The target was an NTP pyrophosphohydrolase from Lactobacillaceae.

Target sequence: MTQDYIKTLRKKVGHEPIILNFSGGILTNNQNEILLQKRSDFNAWGLPGGALEFGESAQEACVREFLEETGLKVRTKSLLGLSTNFIQYYPNQDVAQAVTIEFIVELVEKTSKEVSSETFDLKYFSKDKLPKIFNKQHQLFIDHYFNGDYPFID

Starting minibinder sequence: MEEIKRQLKALRELLPKAQKETAKIQKENPNAQVFFEAPARGGPAVYPYADMIEHRIKKLEKELAELEQ

Structure prediction before any mutation:
Amino acid sequence: MTQDYIKTLRKKVGHEPIILNFSGGILTNNQNEILLQKRSDFNAWGLPGGALEFGESAQEACVREFLEETGLKVRTKSLLGLSTNFIQYYPNQDVAQAVTIEFIVELVEKTSKEVSSETFDLKYFSKDKLPKIFNKQHQLFIDHYFNGDYPFID
Amino acid sequence: MEEIKRQLKALRELLPKAQKETAKIQKENPNAQVFFEAPARGGPAVYPYADMIEHRIKKLEKELAELEQ
Repeated sequence: MTQDYIKTLRKKVGHEPIILNFSGGILTNNQNEILLQKRSDFNAWGLPGGALEFGESAQEACVREFLEETGLKVRTKSLLGLSTNFIQYYPNQDVAQAVTIEFIVELVEKTSKEVSSETFDLKYFSKDKLPKIFNKQHQLFIDHYFNGDYPFID
Repeated sequence: MEEIKRQLKALRELLPKAQKETAKIQKENPNAQVFFEAPARGGPAVYPYADMIEHRIKKLEKELAELEQ
């Protein structure tokens, strides 16, 4: 309702270019495989995360989105990086610059919370068996993680 | 059955336009991405525009083939 910042902003500015803030996290298992999310039957994967809500810190958004999308309660361990200059175009003529703050996270607990309907599948992947990543910005974070090149800023 | 055929025709006409728009945008800015929908809340609709259209065409083609058998 009032927490849908993007919808409210678009009502006021229409299709004008805007800057949006996103947050997400890389969670690994003991084999250093990363957790990825598939959001539909389209076989393309991405990092858990989403847009900041008004009044929310990046760490809060990361934890909230991770829990909603995976059912896993995490905490942020360290900063992976910032990627600030990707431009997202949409068929309805909306344009947004994506400023994304990405964290390395650690598992606190698995919950019994029902994962959101936005999650079609969750799976851990090794570096050598990474699937198609739907979002170039996510691929950048994944590359920096596996190369040990963090924290980074573009 | 008639609705599936209507949707296929529309998507088949849309796909090459989406591919050309995406290629043009990405030539002008390599950090640009064209997504299928602008979700109000990080929904499953944030996927590459042309790839998602192609996926939906293939899905409808399967449904139609099953109905015509």

All structures and binding effects described here were predicted by computation, and none was measured.

The first design changed F to Y at binder position 35, which seemed to diminish predicted affinity. In the starting design, the first incumbent, this loop phenylalanine lay against the target's Q88 and Y90 while its backbone hydrogen-bonded to Y89. The variant could not be placed reliably on the target. Tyrosine adds only a hydroxyl, so the site may have lacked the room or a partner for a polar tip.

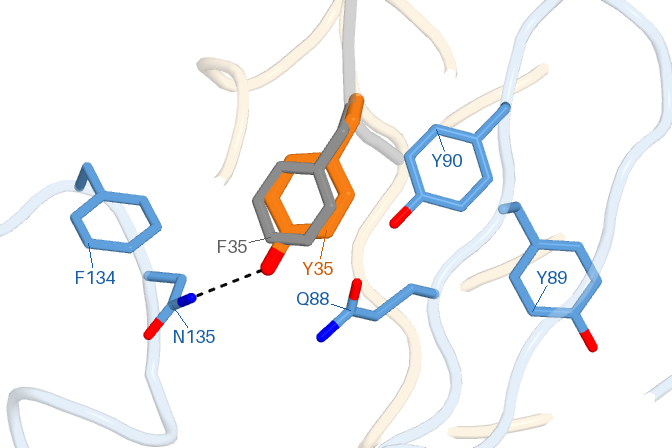
F to Y at position 35 near target Q88, Y89 and Y90, with the old side chain gray, the new one orange and target residues blue. These views use one predicted model apiece and draw its polar contacts as dashes; the text follows the consensus of the predictions, so the two can differ.

Next to the incumbent, a design with K to E at position 58 was predicted to bind about equally well. Neither residue made lasting contact with the target from this spot on the second helix, which probably explained why reversing the charge mattered so little. The lysine was retained.

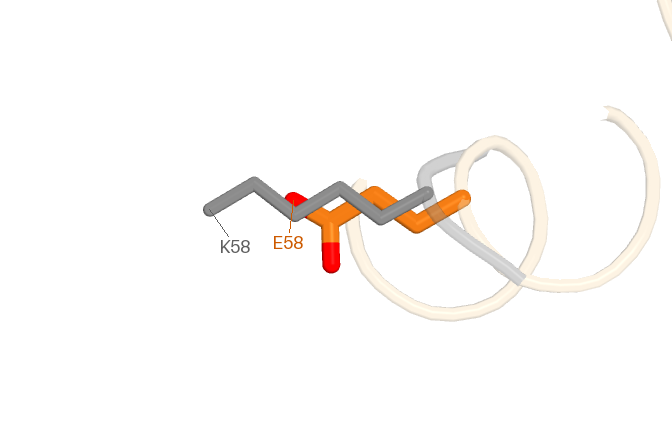
K to E at position 58, with no target residue close enough to be drawn.

Combining F to Y at position 35 with D to N at position 51 made predicted binding much weaker. On the second helix, D51 had rested against the target's F42 and formed a salt bridge with its K132, a pairing that neutral asparagine cannot make. No dependable pose emerged. The loss exceeded that from the tyrosine alone, suggesting that the charge at position 51 contributed.

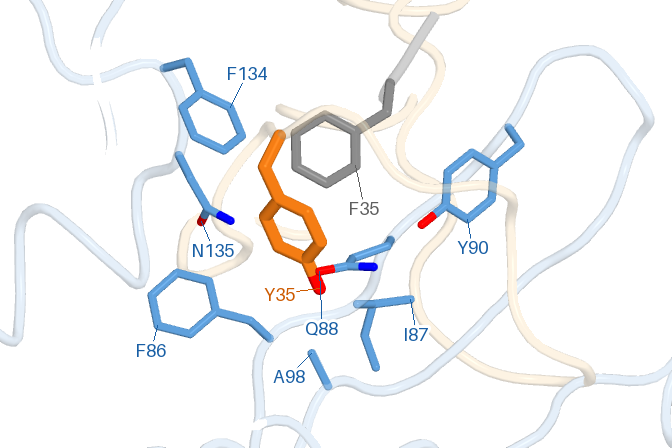
F to Y at position 35 near target Q88, Y90 and F134, with the variant laid onto the earlier pose.

With Q to R at position 33 installed, the design was expected to be a far inferior binder. Q33, on the first strand, had paired its backbone with the target's I87 and Y89 and hydrogen-bonded to N135 and the backbone of K136. The variant's placement was uncertain, but a longer, positively charged side chain plausibly fitted poorly beside that lysine.

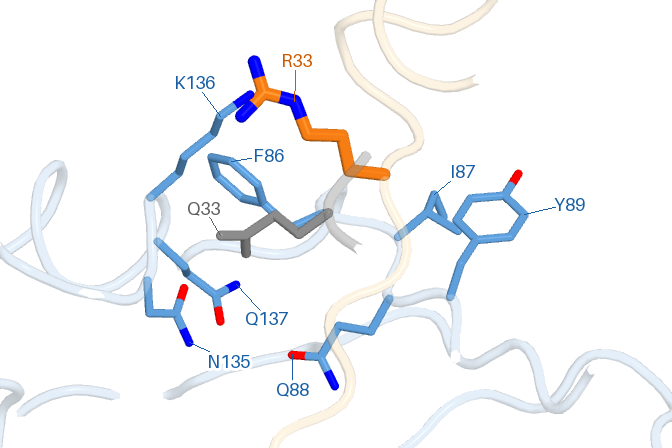
Q to R at position 33 near target I87, Y89, N135 and K136, with the variant laid onto the earlier pose.

With G to M at position 42 in place, the modelled binder appeared to underperform the incumbent. This loop glycine had no persistent target contact, and the variant found no convincing pose, so contacts offered no explanation. Glycine permits tight turns and close approaches, either of which methionine might have obstructed.

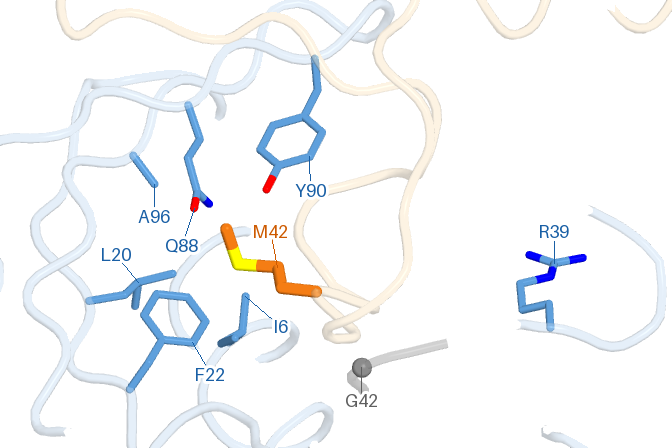
G to M at position 42, with target L20, F22, R39 and Y90 among the residues drawn.

Q to R at position 33, together with Y to L at position 49, seemed to diminish predicted affinity severely. The binder's loop residue Y49 had leaned on the target's P91, but the variant was too poorly located to show whether leucine could do the same. Since the arginine alone had caused a large loss, little could be learned about the leucine.

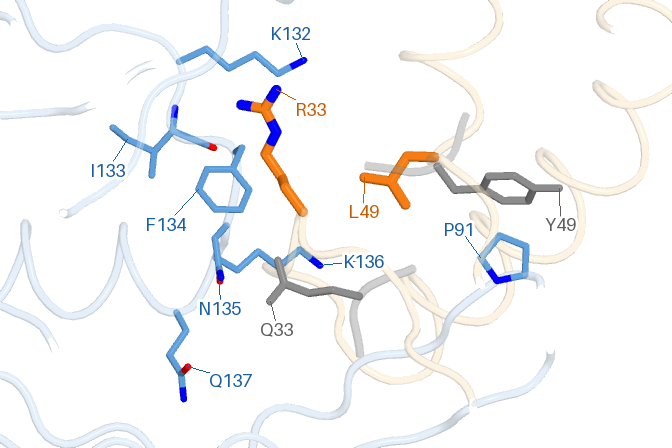
Q to R at position 33 and Y to L at position 49 near target P91, N135 and K136, with the variant laid onto the earlier pose.

Compared with the incumbent, a design with E to Y at position 37 bound about equally well in the predictions. The glutamate, on the second strand, had only grazed the target's Y90 and P91, whereas the tyrosine settled against P91. The pose also shifted, and the binder's N31 lost its backbone pairing with target I87 while Q33 exchanged partners. These gains and losses may have cancelled, and the mutation was not adopted.

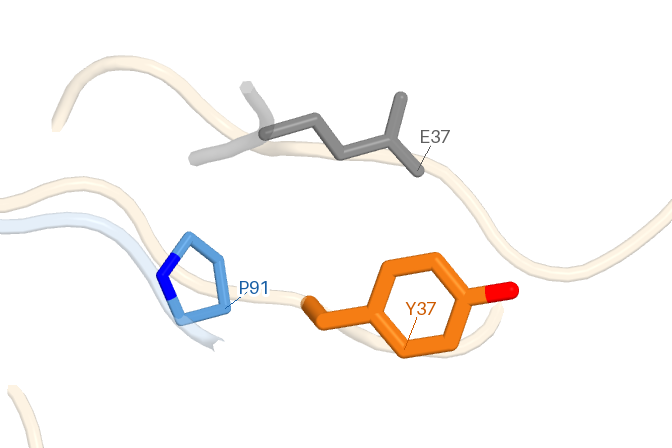
E to Y at position 37 beside target P91, with the old binder laid onto the new pose.

G to A at position 42 made predicted binding weaker. As with methionine, the complex could not be modelled with confidence. That even a methyl group was unfavorable suggested that this loop needed glycine's backbone freedom or its lack of a side chain.

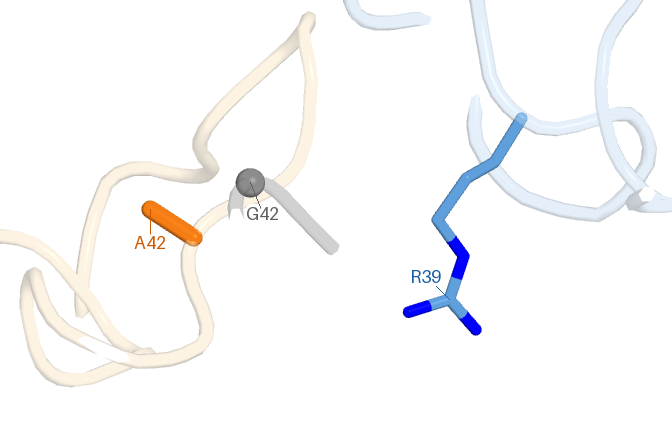
G to A at position 42 near target R39.

With P to K at position 39 installed, the design was expected to be a superior binder. The loop proline had just brushed the target's Y90, and the lysine made no consistent contact, so the benefit was probably indirect. Removing proline's backbone constraint may have let the binder reseat itself. In the shifted pose, its F35 and E37 reached target P91 and its Y49 met K132, although the N31 backbone pairing and some Q33 contacts were lost. This design became the incumbent.

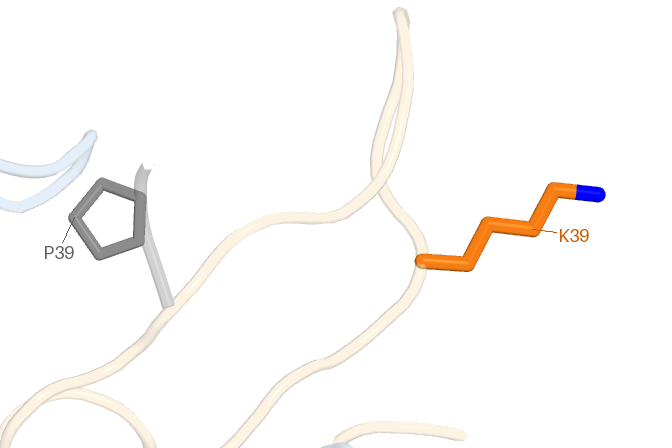
P to K at position 39, with the old binder laid onto the new pose and no target residue close enough to be drawn.

With F to N at position 35 in place, the modelled binder appeared to fall far short of the incumbent. F35 now nestled among the target's Q88, Y90, P91 and F134, a largely nonpolar setting that a small amide would cover poorly. No reliable pose was found. Taken with the tyrosine result, this pointed to a preference for an aromatic ring without polar groups.

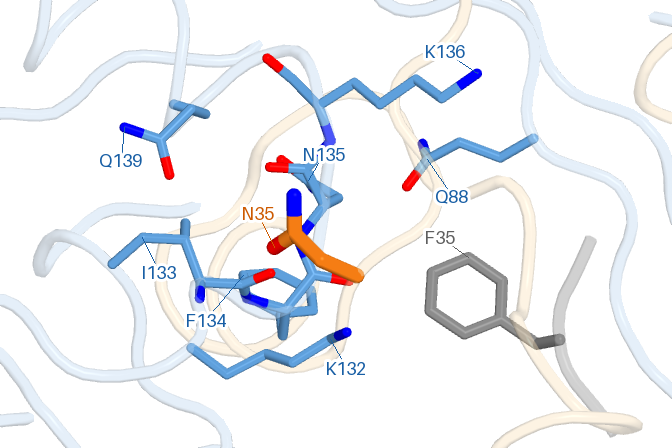
F to N at position 35 near target Q88, F134 and N135, with the variant laid onto the earlier pose.

Y to R at position 49 seemed to cut predicted affinity sharply. In the incumbent, Y49 lay against the target's K132 and F134 and hydrogen-bonded to the backbone of I133. The variant had no well-defined placement. Arginine removed the aromatic ring and may have brought a positive charge too near K132.

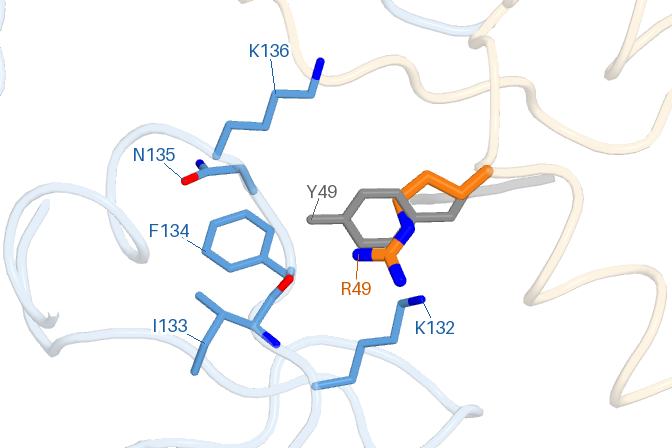
Y to R at position 49 near target K132, I133 and F134, with the variant laid onto the earlier pose.

Next to the incumbent, a design with Q to E at position 33 was predicted to bind far worse. Q33 still touched the target's N135 and hydrogen-bonded to the backbone of K136, whereas the variant's pose was unresolved. Glutamate has nearly the same shape as glutamine, but its charged side chain cannot donate a hydrogen bond. With both charges now disfavored, the site appeared to suit a neutral amide.

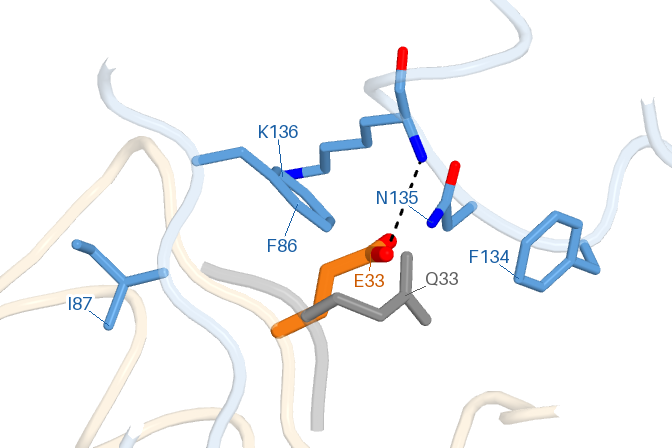
Q to E at position 33 near target I87, N135 and K136.

M to F at position 52, together with H to I at position 55, made predicted binding weaker. On the second helix, the phenylalanine kept methionine's contacts with the target's F42 and K132 and added A44 and F134. The isoleucine only skimmed K132, where histidine had had no regular partner. However, the binder's Y49 lost its hold on K132 and I133, and P30 lost a backbone hydrogen bond to K136. The added nonpolar surface may have disturbed its neighbors, though neither mutation could be blamed individually.

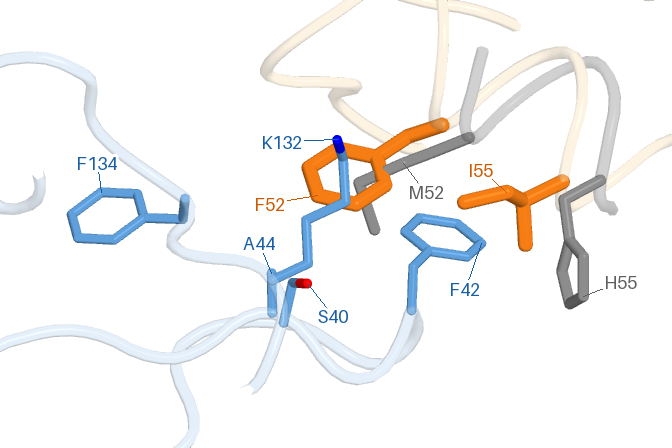
M to F at position 52 and H to I at position 55 near target F42, A44, K132 and F134.

With P to A at position 48 and M to Q at position 52 installed, the design was expected to be a far superior binder. On the third strand, proline had touched the target's F134, while alanine met its F42 instead. Glutamine gave up methionine's contacts with F42 and K132 for a hydrogen bond to the backbone of F134. The binder's L11 also reached target F42, and N31 regained its backbone pairing with I87, although Y49 again parted from K132 and I133. A less constrained strand and a new polar contact could each have helped, but their effects were not separated. Both mutations passed into the new incumbent.

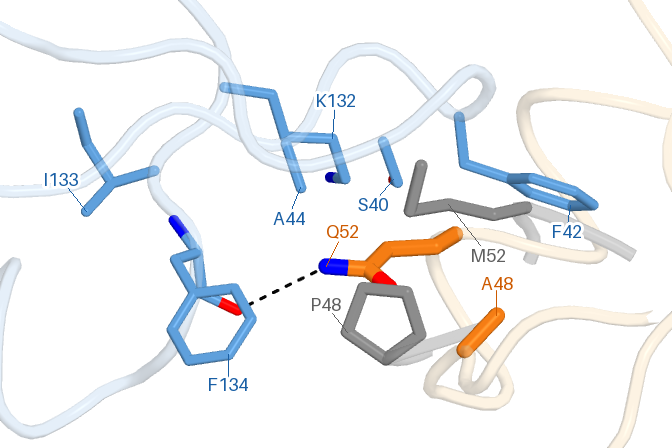
P to A at position 48 and M to Q at position 52 near target F42, K132 and F134.

With N to S at position 29 and R to K at position 56 in place, the modelled binder appeared to underperform the incumbent by a wide margin. The binder's loop residue N29 had hydrogen-bonded to the target's Y89, and R56, on the second helix, had lain against its F42. Serine has a shorter reach than asparagine, and lysine lacks the flat guanidinium group that stacks well on rings. With no trustworthy pose and no separate tests, either could have been responsible.

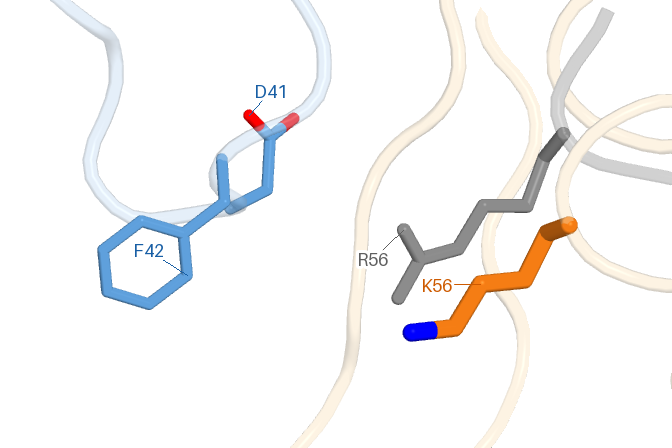
R to K at position 56 near target D41 and F42.

Y to W at position 47 seemed to enhance predicted affinity. Both residues rested on the target's Y90 and P91 from the third strand, and the broader indole probably covered those rings more fully. Elsewhere, the binder's Q52 gained a hydrogen bond to the backbone of target F42, while Q33 and F35 shed some contacts. The tryptophan was carried forward in the new incumbent.

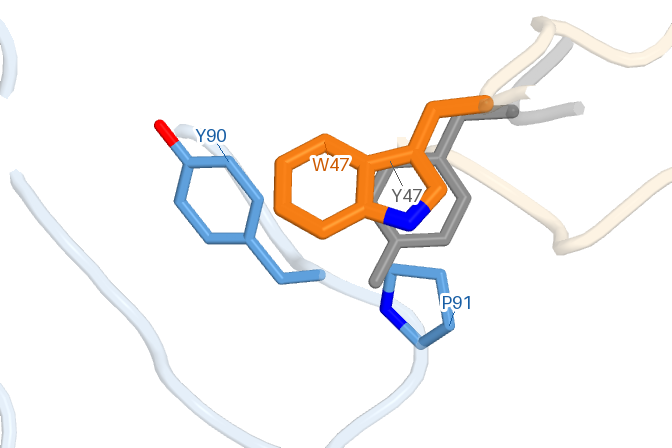
Y to W at position 47 beside target Y90 and P91.

Against the incumbent, a design with A to S at position 32 and A to R at position 40 was predicted to bind far worse. A32, on the first strand, had sat against the target's Y89, and the binder's loop residue A40 had lightly touched target F42. The variant could not be positioned with any certainty. Either a hydroxyl against the ring or a bulky charge in the loop might have been the cause.

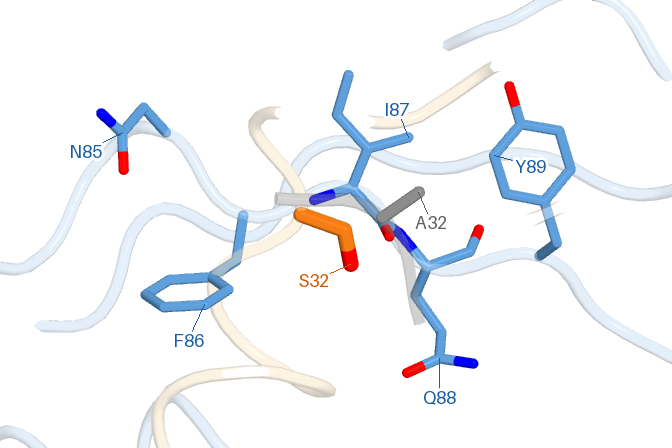
A to S at position 32 near target I87, Q88 and Y89, with the variant laid onto the earlier pose.

A to S at position 32 by itself made predicted binding much weaker. The pose was again undetermined, so serine was enough to account for a large loss, and the effect of arginine at position 40 remained unknown. Alanine's methyl group presumably suited the target's Y89 because it could be buried there without needing a hydrogen-bond partner.

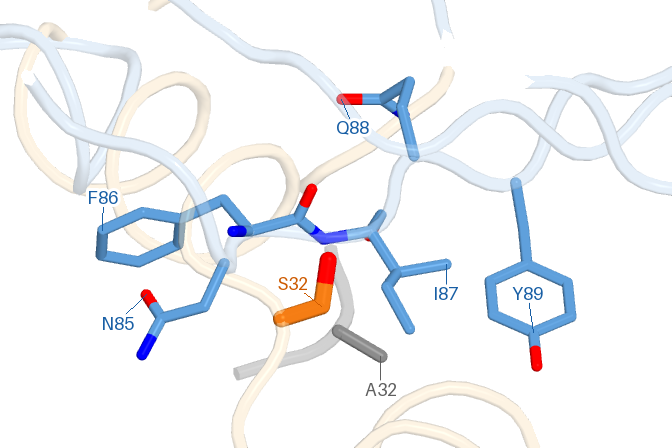
A to S at position 32 near target F86, I87 and Y89, with the variant laid onto the earlier pose.

With W to E at position 47 installed, the design was expected to be an inferior binder. Glutamate still touched the target's Y90 and P91, but offered them a smaller, charged surface. The binder's Y49 also lost a hydrogen bond to target N135, and Q52 switched from the backbone of F42 to that of F134. All the residues tried here had the same partners, so the size and chemistry of the contact probably made the difference. The tryptophan stayed.

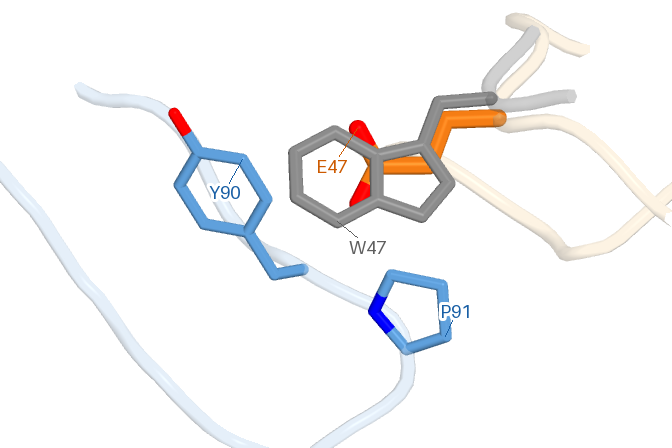
W to E at position 47 beside target Y90 and P91.

The best design therefore carried P to K at position 39, Y to W at position 47, P to A at position 48 and M to Q at position 52. It was predicted to bind far better than the starting design, with a confidently modelled interface.

Final sequence: MEEIKRQLKALRELLPKAQKETAKIQKENPNAQVFFEAKARGGPAVWAYADQIEHRIKKLEKELAELEQ

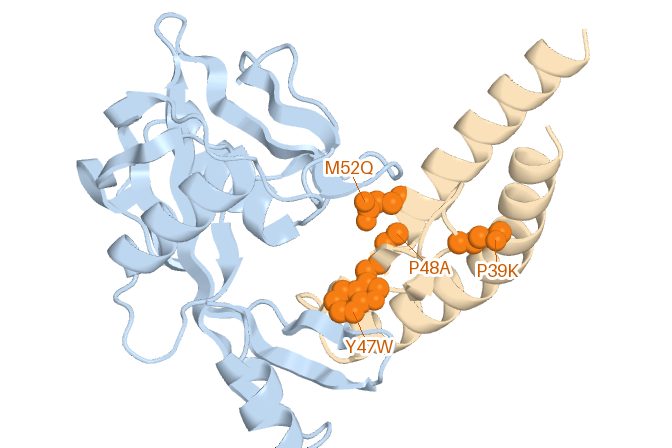
The whole final complex, with the target pale blue, the binder pale orange and the side chains that differ from the start as orange spheres.

The predictions favored a binder that paired its backbone with the target's strand at I87 to Y89, through positions 31, 33 and 35, and covered the neighboring rings. They favored a small nonpolar alanine at position 32 against Y89, a neutral glutamine at 33 beside K136, phenylalanine at 35 against Q88, Y90 and P91, and a large aromatic at 47 over Y90 and P91. Tyrosine at 49, which finally hydrogen-bonded to Q88 and N135 and touched F134, was preferred to arginine.

A second patch centered on the target's F42, which was met by the binder's L11, A38, V46, A48 and R56 and whose backbone bonded to Q52. On either side, the binder's D51 and R56 formed salt bridges with the target's K132 and D41. The support for these charges, and for alanine at 48 and glutamine at 52, came from paired mutations and was less specific. In the binder's loop, the predictions favored lysine over proline at 39 and glycine at 42. They argued against added polar groups at 32 and 35, either charge at 33, glutamate at 47, and taking a longer list of contacts as a sign of a better design.